# Shaping a minibinder against a DNA repair methyltransferase

The target, methylated-DNA--protein-cysteine methyltransferase from Alphaproteobacteria: MTADCVVTTPVGRVRIVEDAGAIAILAWSDAPVSRPTTSLLHNAAEQLNTYFAGHRTAFELPLAPAGTAHQKKVWAAMCAIPFGAVRTYGGLAAKIGSSARAVGTACGKNPIPIIVPCHRIIAAGNSIGGYSGRGGVVTKRALLNLEGAYHNKQSSLDLEAPEAGR

The starting design, an 82-residue minibinder: MLEKYVADVMQNAFNRMVRIVKEGMDEEDREELRLFLRYLIEQEREVPEDNEKARKAFEKIRRLVEENPELRELYEEVKASL

Backbone model:
């Protein structure tokens, strides 16, 4: 049994698809906004809203992304990366016994972006890398900036930095 | 339902926009601002006018746009593209 809804986010309008009681797809969409028709879709939309509002750092949703065994291994490893943290393609590859190239390909095939956090994988040398979602690297940068995971203007951010301990 | 969170999402977008303007824009910041300005325009079309919290959030962003020439330019470019 499948169901979907379309919601607006700061990084674009997205369609969320439920299949057999789990979230299977999140995709950018030009379709009209529509209401969640199931409790799971309602919960997914709510968690997306609270994430973009800065009130949520982890998604707690049943996920069933379709893919190869290797793809699912990569996506599961992504889900272990905390909000506000990044990993490199090579580092993730070493963790799961793969290659950076194969991890990068699997990242691009992520069927549930944002919720499965492929934006948290960056290239070596602190290079942001690519992004397959609508808006490309601009969207990836926006997500990383929301999470505070990407710094390039530290002096301006000290007023909000936790290291002050004040 | 989703409407009840729109003001909070708009507030977070506004805070990010303020930080970008305050810290100075580079090319990637400008593209991120385009995302937020598109979001503003779309939410103004989608959200009922009687949602007072959302209206207040929209007004804050519109004031920021009106007070910043670079944002006004970007806003007009985004609006024309829709």
């Amino acid at each position: 049994m499948t169901a979907d809804c379309v919601v607006t986010t700061p990084v674009g309008r997205v369609r969320i698809v439920e299949d057999a009681g789990a979230i299977a797809i999140l995709a950018w969409s030009d379709a009209p906004v529509s209401r969640p028709t199931t409790s799971l879709l309602h919960n997914a939309a709510e968690q997306l809203n609270t994430y973009f509002a800065g009130h949520r750092t982890a998604f707690e949703l049943p996920l069933a992304p379709a893919g190869t065994a290797h793809q699912k291994k990569v996506w599961a490893a992504m889900c272990a990366i905390p909000f506000g943290a990044v990993r490199t393609y090579g580092g993730l590859a070493a963790k799961i016994g793969s290659s950076a190239r194969a991890v990068g390909t699997a990242c691009g095939k992520n069927p549930i972006p944002i919720i499965v956090p492929c934006h948290r994988i960056i290239a070596a040398g602190n290079s942001i890398g690519g992004y397959s979602g609508r808006g490309g690297v601009v969207t990836k940068r926006a997500l990383l900036n929301l999470e505070g995971a990407y710094h390039n203007k530290q002096s301006s951010l000290d007023l909000e930095a936790p290291e002050a301990g004040r | 339902m989703l409407e009840k969170y729109v003001a909070d999402v708009m507030q977070n977008a506004f805070n990010r926009m303020v930080r970008i303007v305050k810290e100075g824009m580079d090319e990637e910041d400008r593209e991120e601002l385009r995302l937020f300005l598109r979001y503003l325009i779309e939410q103004e079309r989608e959200v009922p006018e009687d949602n007072e919290k959302a209206r207040k959030a929209f007004e804050k962003i519109r004031r920021l746009v009106e007070e910043n020439p670079e944002l006004r330019e970007l806003y007009e470019e985004v609006k024309a593209s829709l």

The site took in the target's stretch from Val7 to Arg13, a helical face running from His42 to Ala53, and a second helical patch from Val138 to Leu146, with Lys153 beyond it. The binder met these surfaces with its N-terminus, its first two helices and the loop between them. All structures and outcomes here were computed, and none was checked by experiment.

## The acidic start of helix 2

Trial 1, E31D, left the design a stronger predicted binder. The binder's Glu31 had rested against the target's Val138, and aspartate kept that contact with the same charge and one methylene fewer. Nearby, binder Asp29 lost its salt bridge to target Arg141. These contacts did not explain the gain, but E31D was carried forward.

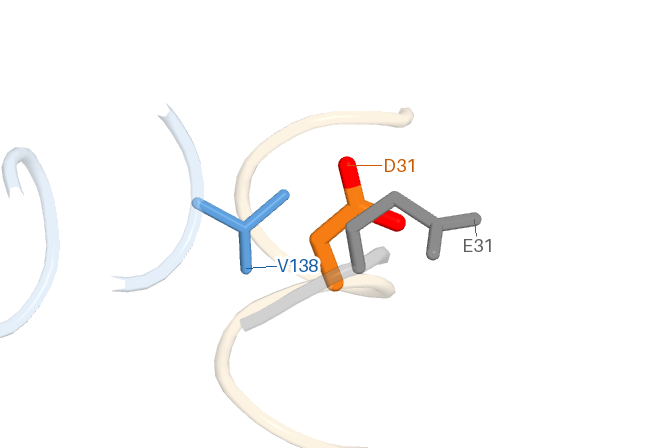
E31D beside target Val138, with the old side chain in gray, the new one in orange and target residues in blue, as in all the close-ups. Dashes in these pictures mark polar contacts in a single prediction; the text counts only contacts that most of the models share.

## Helix 1 and the N-terminus

In trial 2, V9I+R16Q seemed to disfavor the modelled complex relative to the running best. Binder Ile9 kept valine's contacts with target Pro10, Phe52 and Ala53 and added Asn49. Binder Gln16 lay against target Asn145 and Leu146, but lacked arginine's hydrogen bond to the Asn145 backbone. Losing that long, charged donor may have been costly, though the two mutations could not be judged separately.

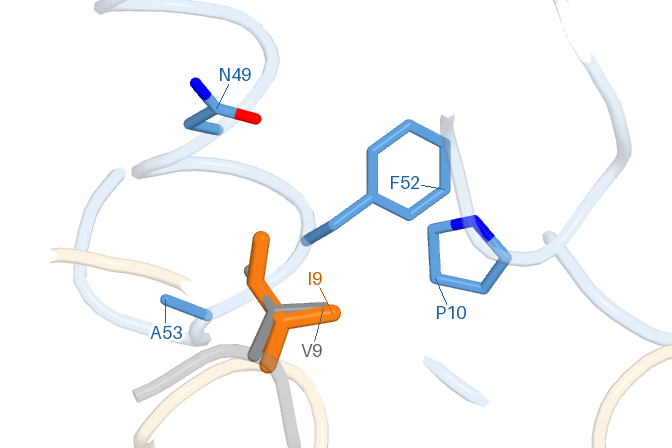
V9I with target Pro10, Asn49, Phe52 and Ala53.

Judged against the running best, L2S in trial 3 conferred essentially no change in predicted binding. The binder's Leu2 had covered target Pro36, Ala45 and Glu46. Serine gave up that packing, while its backbone formed a hydrogen bond to target Asn49 and binder Glu42 reached target Thr8. The gains may have offset the loss, and the running best kept its leucine.

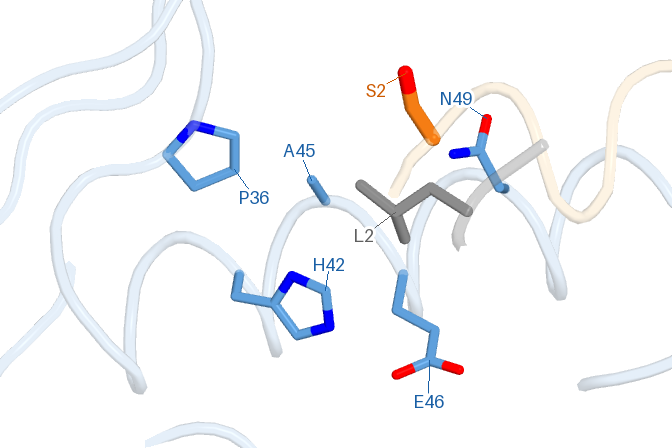
L2S with target Pro36, His42, Ala45, Glu46 and Asn49.

## The aromatic side chains

Predicted binding worsened sharply with Y5N+Y39L in trial 4, and the binder could no longer be placed reliably. Its Tyr5 had hydrogen-bonded to target Glu46 while lying across Glu46, Asn49 and Thr50, and its Tyr39 had covered target Thr8, Thr9 and Pro10. Neither replacement offers a broad, flat ring, so lost packing was a likely cause. Either mutation, or both, could have been responsible.

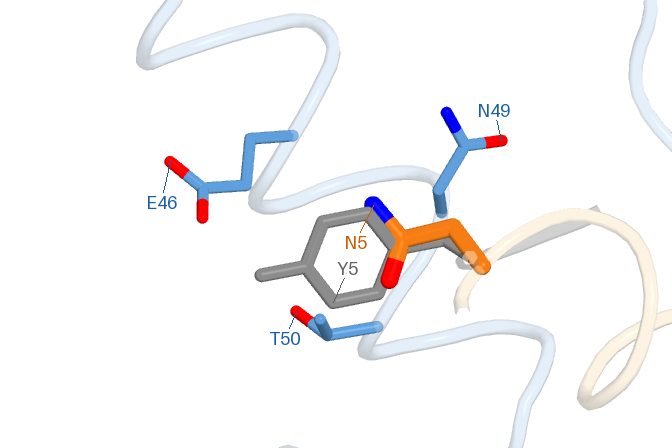
Y5N, laid onto the earlier design's pose, with target Glu46, Asn49 and Thr50.

Trial 5, Y39F, made for a stronger binder in the predictions. Phenylalanine covered target Thr8, Thr9 and Pro10 just as tyrosine had. Elsewhere, binder Phe36 came against Pro10, and the backbone of binder Leu2 gained a hydrogen bond to target Asn49. The tyrosine hydroxyl had shown no hydrogen bond to the target, and partly burying an unpaired polar group costs energy, so the ring alone was plausibly the better fit. Y39F joined E31D in the running best.

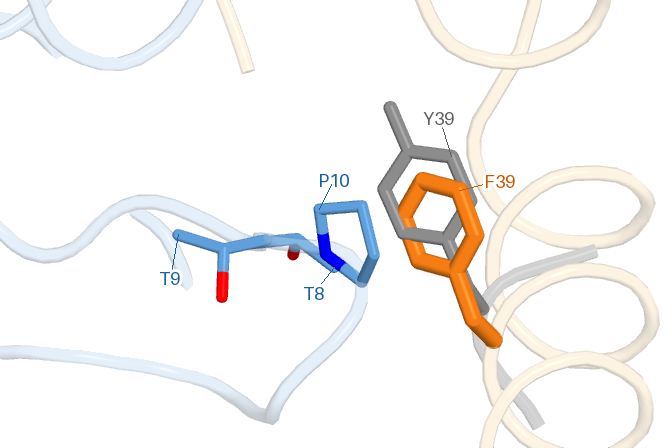
Y39F with target Thr8, Thr9 and Pro10.

## The aliphatic side chains

Relative to the running best, L2D+V9I in trial 6 appeared to strongly disfavor the modelled complex. Binder Leu2 had lain against target Pro36, His42, Ala45 and Glu46, whereas aspartate lost that packing and brought a negative charge close to Glu46. Binder Ile9 held on to target Phe52 and Ala53 but lost Pro10 and Asn49. Charge repulsion was an obvious suspect, although V9I had now appeared in two weaker designs and could not be cleared.

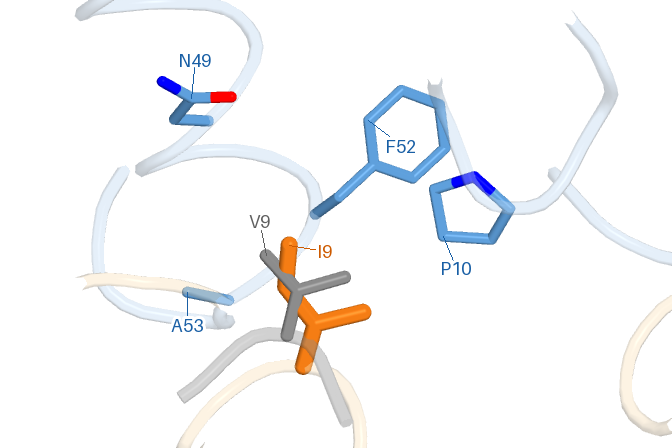
V9I with target Pro10, Asn49, Phe52 and Ala53.

In trial 7, L35Y conferred much poorer predicted binding than the running best, leaving no dependable docking arrangement. The binder's Leu35 had sat between target Val11 and Val138, linking two parts of the site through nonpolar contact. Tyrosine is longer, more rigid and polar at its tip, and probably could not fit where the branched leucine did.

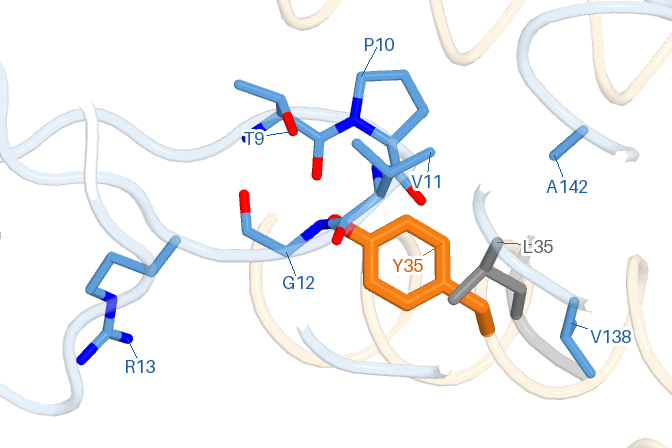
L35Y, laid onto the earlier design's pose, with target Val11 and Val138 and neighbors including Pro10 and Ala142.

## Around the target's Asn145, Pro10 and Phe52

Computed binding fell steeply with R16I in trial 8, and the binder's position became uncertain. Its Arg16 had lain against target Asn145. Isoleucine is short, branched at the beta carbon and unable to hydrogen-bond through its side chain. Together with the glutamine variant of trial 2, this suggested that the position needed arginine's reach, its charged tip or both.

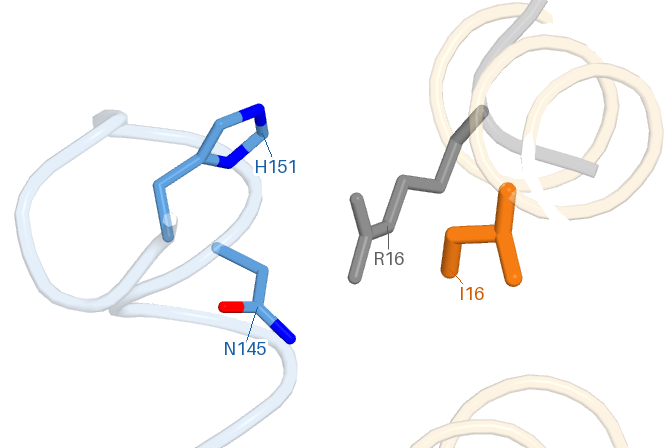
R16I, laid onto the earlier design's pose, with target Asn145 and His151.

Trial 9, F36N+F39W, left the design a far weaker predicted binder. Binder Asn36 only grazed target Pro10, against which phenylalanine had rested. Binder Trp39 kept target Thr9 and Pro10 but lost Thr8. Binder Gln43 gained a hydrogen bond to Thr8, while binder Glu46 lost its own, and the bond from the binder's Leu2 backbone to target Asn49 also went. Thinner nonpolar cover on Pro10 or a poorly seated larger ring could each have contributed.

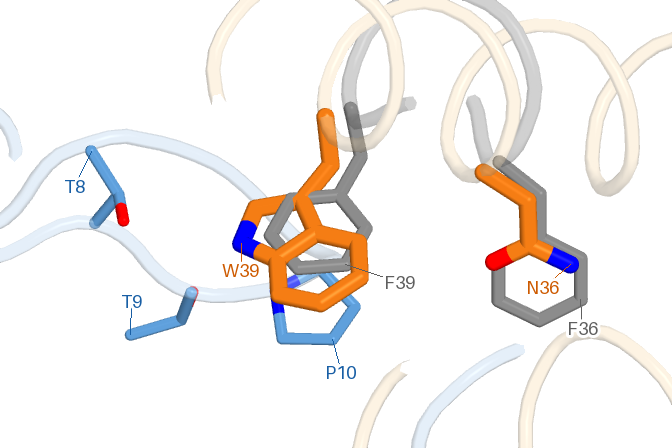
F36N+F39W with target Thr8, Thr9 and Pro10.

In trial 10, F39R seemed to weigh heavily against complex formation relative to the running best, and the model found no convincing placement. A flexible, charged side chain had replaced the binder's ring over target Thr8, Thr9 and Pro10, an uncharged surface offering it no salt bridge. Across the variants at position 39, a plain six-membered ring looked the best match.

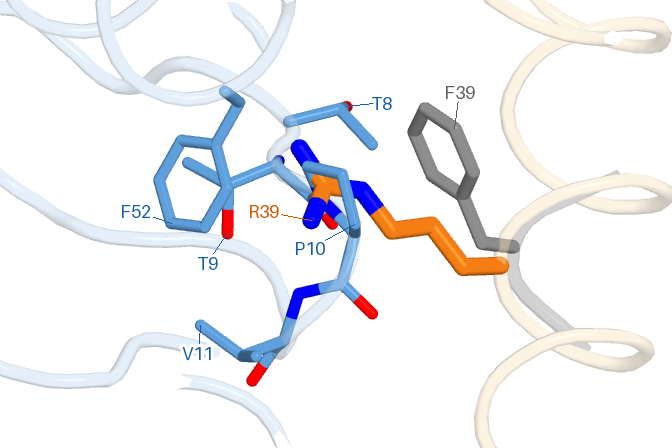
F39R, laid onto the earlier design's pose, with target Thr8, Thr9, Pro10, Val11 and Phe52.

Judged against the running best, N12D in trial 11 greatly diminished predicted binding, and no reliable pose remained. The binder's Asn12 had touched target Ala53 and hydrogen-bonded to the backbone of Phe52. Aspartate has nearly the same shape, but swaps the amide's donor group for a charged oxygen. If the partner was the Phe52 carbonyl, as seemed likely near a helix end, two acceptors now faced each other.

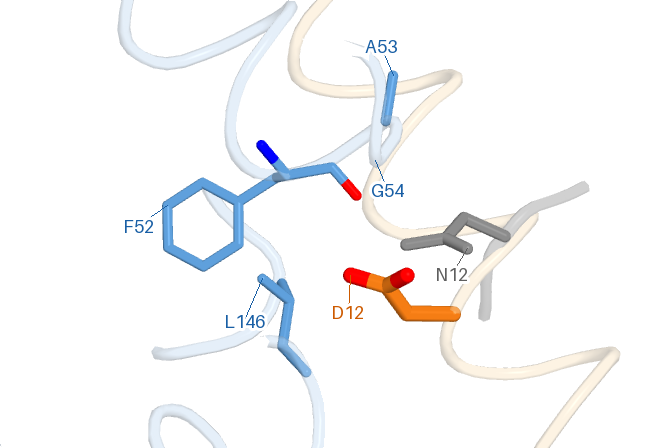
N12D, laid onto the earlier design's pose, with target Phe52, Ala53, Gly54 and Leu146.

## The N-terminus and the binder's Glu32

Modelled binding worsened greatly with M1L+E32N in trial 12. Binder Met1 had only brushed the target, whereas Leu1 settled against target Val7 and Ala45 and made a backbone hydrogen bond to Asn49. At the same time, binder Leu2 lost target His42, Ala45 and Glu46. The shorter binder Asn32 kept target Ala142 but lacked glutamate's hydrogen bond to Asn145. Either the displaced Leu2 or the missing bond might have outweighed the new contacts.

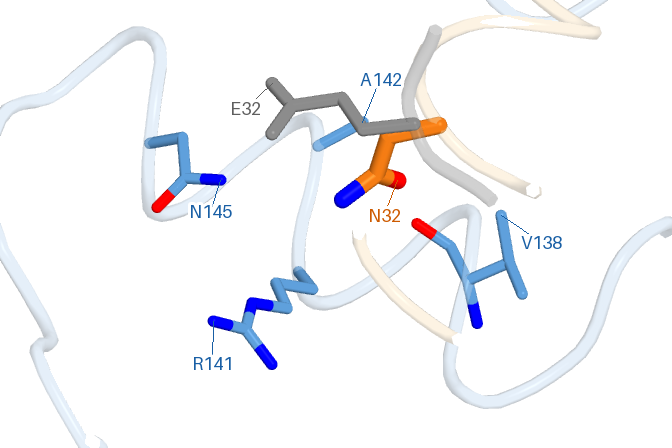
E32N with target Val138, Arg141, Ala142 and Asn145.

Trial 13 returned to L2S, which this time left the design a weaker predicted binder. Binder Leu2 now had both its packing and the backbone hydrogen bond to target Asn49, and serine retained only a faint touch on Asn49. Binder Met1 picked up contacts with target Thr8 and Asn49, but binder Val9 lost target Pro10, and binder Asn12 shifted its hydrogen bond from Phe52 to Ala53. Unlike in trial 3, position 2 gained nothing in exchange, which may explain why the same mutation fared differently.

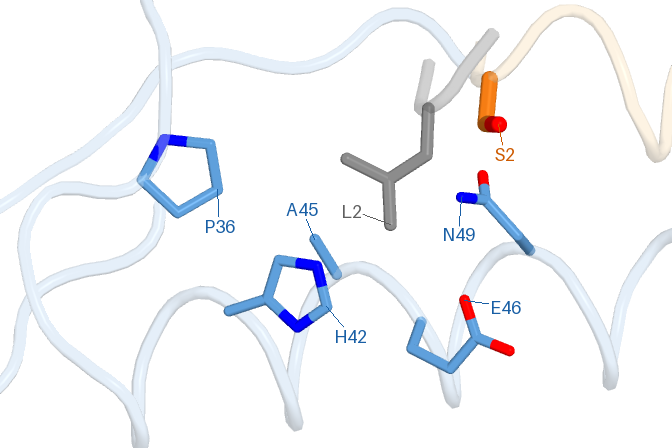
L2S with target Pro36, His42, Ala45, Glu46 and Asn49.

Relative to the running best, M1E in trial 14 was predicted to strongly disfavor complex formation. Methionine had lain loosely near target Val7, Thr8 and Asn49, while glutamate moved against target His42 and hydrogen-bonded to it. The binder's Leu2 lost its backbone bond to Asn49. As in trial 12, a new contact at position 1 came with a loss at position 2, though the contacts hardly accounted for so large a drop.

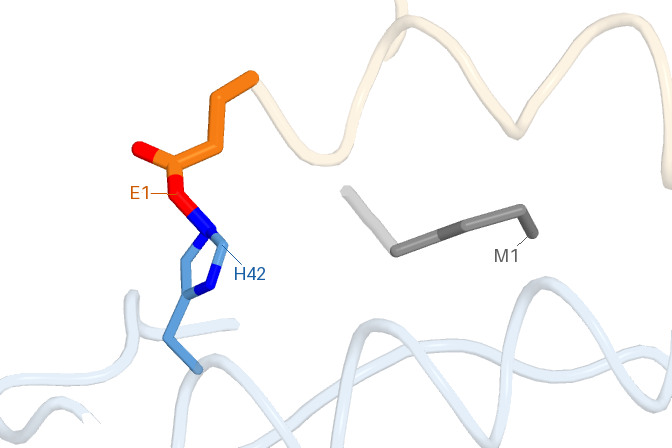
M1E with target His42, the old binder laid onto the new pose.

## The margins of the site

In trial 15, A13M+Q43M conferred improved predicted binding over the running best. Binder position 13 had no consistent contact with the target as either alanine or methionine. Binder Gln43 had only skimmed target Thr8, whereas Met43 packed against it, and binder Phe36 lost contact with Pro10. A flexible nonpolar side chain can suit threonine's methyl group, but an effect of Met13 within the binder was also possible. Both mutations were carried forward.

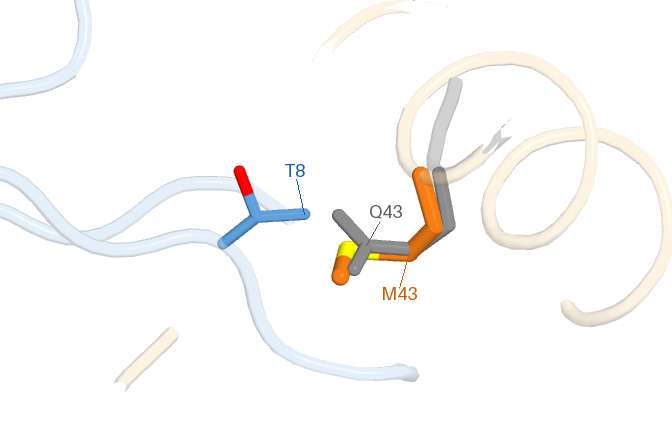
Q43M with target Thr8.

Predicted binding worsened with D8K in trial 16. Both aspartate and lysine at this binder position lay against target His55, and binder Met1 gained contact with target Asn49. The packing did not explain the decline. One possibility was that a negative charge suited the histidine, which can donate a hydrogen bond or become protonated, better than a positive one.

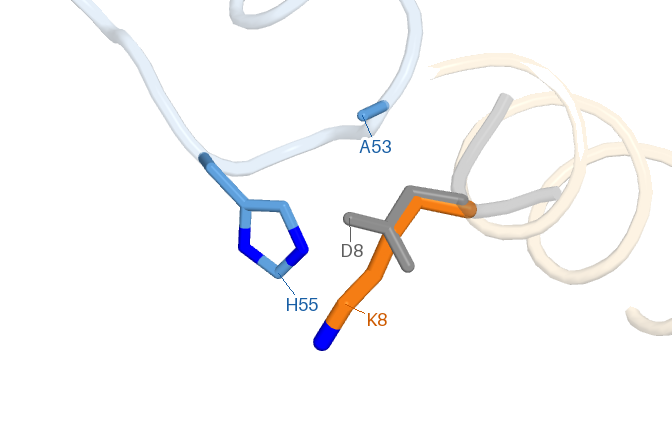
D8K with target Ala53 and His55.

Trial 17, L2Y, left the design a weaker binder by prediction. Tyrosine kept leucine's contacts with target His42, Ala45 and Glu46 and the backbone bond to Asn49, and added hydrogen bonds to the side chain and backbone of His42. However, it lost target Pro36, and binder Val9 lost Asn49. Hydrogen bonds at an exposed edge compete with water, so they may have been worth less than leucine's nonpolar fit.

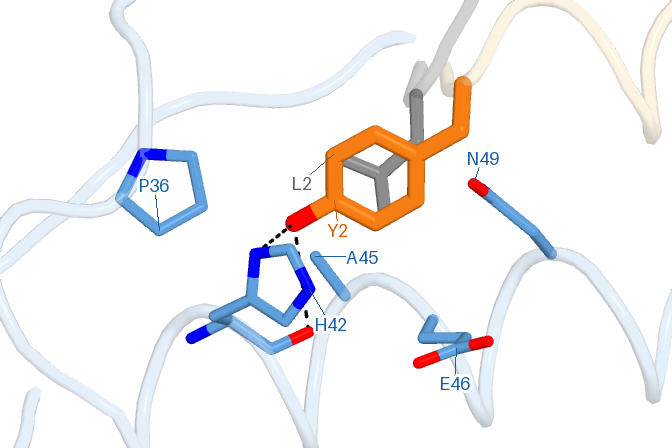
L2Y with target Pro36, His42, Ala45, Glu46 and Asn49.

In trial 18, E32R seemed to strongly disfavor the modelled complex relative to the running best, and the binder had no trustworthy placement. Its Glu32 had lain against target Ala142 and Asn145 and hydrogen-bonded to the latter. Arginine brought extra bulk and a positive charge into the neighborhood of target Arg141. Since asparagine here had also been part of a much weaker design, both the length and the charge of glutamate may have mattered.

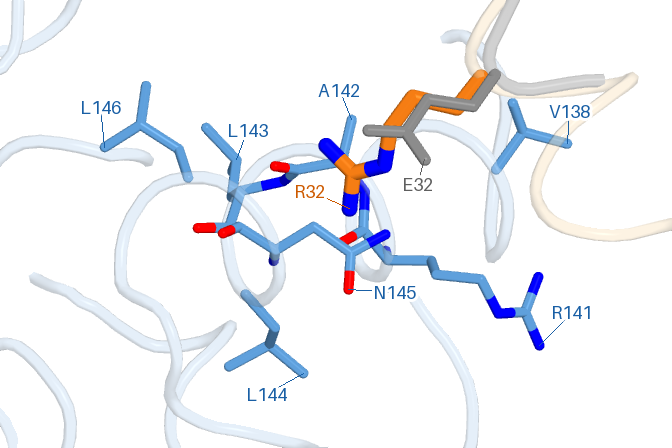
E32R, laid onto the earlier design's pose, with target Val138 and Arg141 through Leu146.

## The whole interface

The best design overall came from trial 15 and carried A13M+E31D+Y39F+Q43M. Its predicted binding was far better than that of the start, and its interface was modelled with confidence.

Its sequence: MLEKYVADVMQNMFNRMVRIVKEGMDEEDRDELRLFLRFLIEMEREVPEDNEKARKAFEKIRRLVEENPELRELYEEVKASL

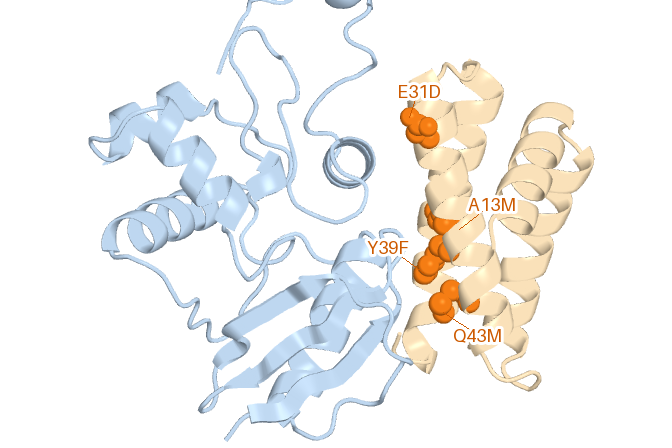
The final complex, with the target in pale blue, the binder in pale orange and the side chains that differ from the start as orange spheres.

The predictions favored closely fitted nonpolar side chains on the binder: Phe39 over the target's Thr8 to Pro10, Leu35 against Val11, and Leu2 across Pro36, His42, Ala45 and Glu46. The favored design also had Tyr5 on the target's Glu46, Asn49 and Thr50, Val9 between Pro10 and Ala53, and Met43 on Thr8, although these were only ever changed alongside other mutations.

Among the binder's polar positions, the predictions favored an amide at 12 for the target's Phe52 backbone, arginine at 16 and glutamate at 32 beside Asn145, and aspartate at 8 by His55 and at 31 by Val138. The acidic binder residues Asp26, Glu28 and Asp29, never varied, faced the target's Arg141 and Lys153.

The predictions argued against acids at binder positions 1 and 12, and probably 2, against positive charge at 8, 32 and 39, against a short nonpolar residue at 16, and against tyrosine in place of either interface leucine. An added hydrogen bond was no guarantee of better predicted binding, particularly where it came at the expense of existing contacts.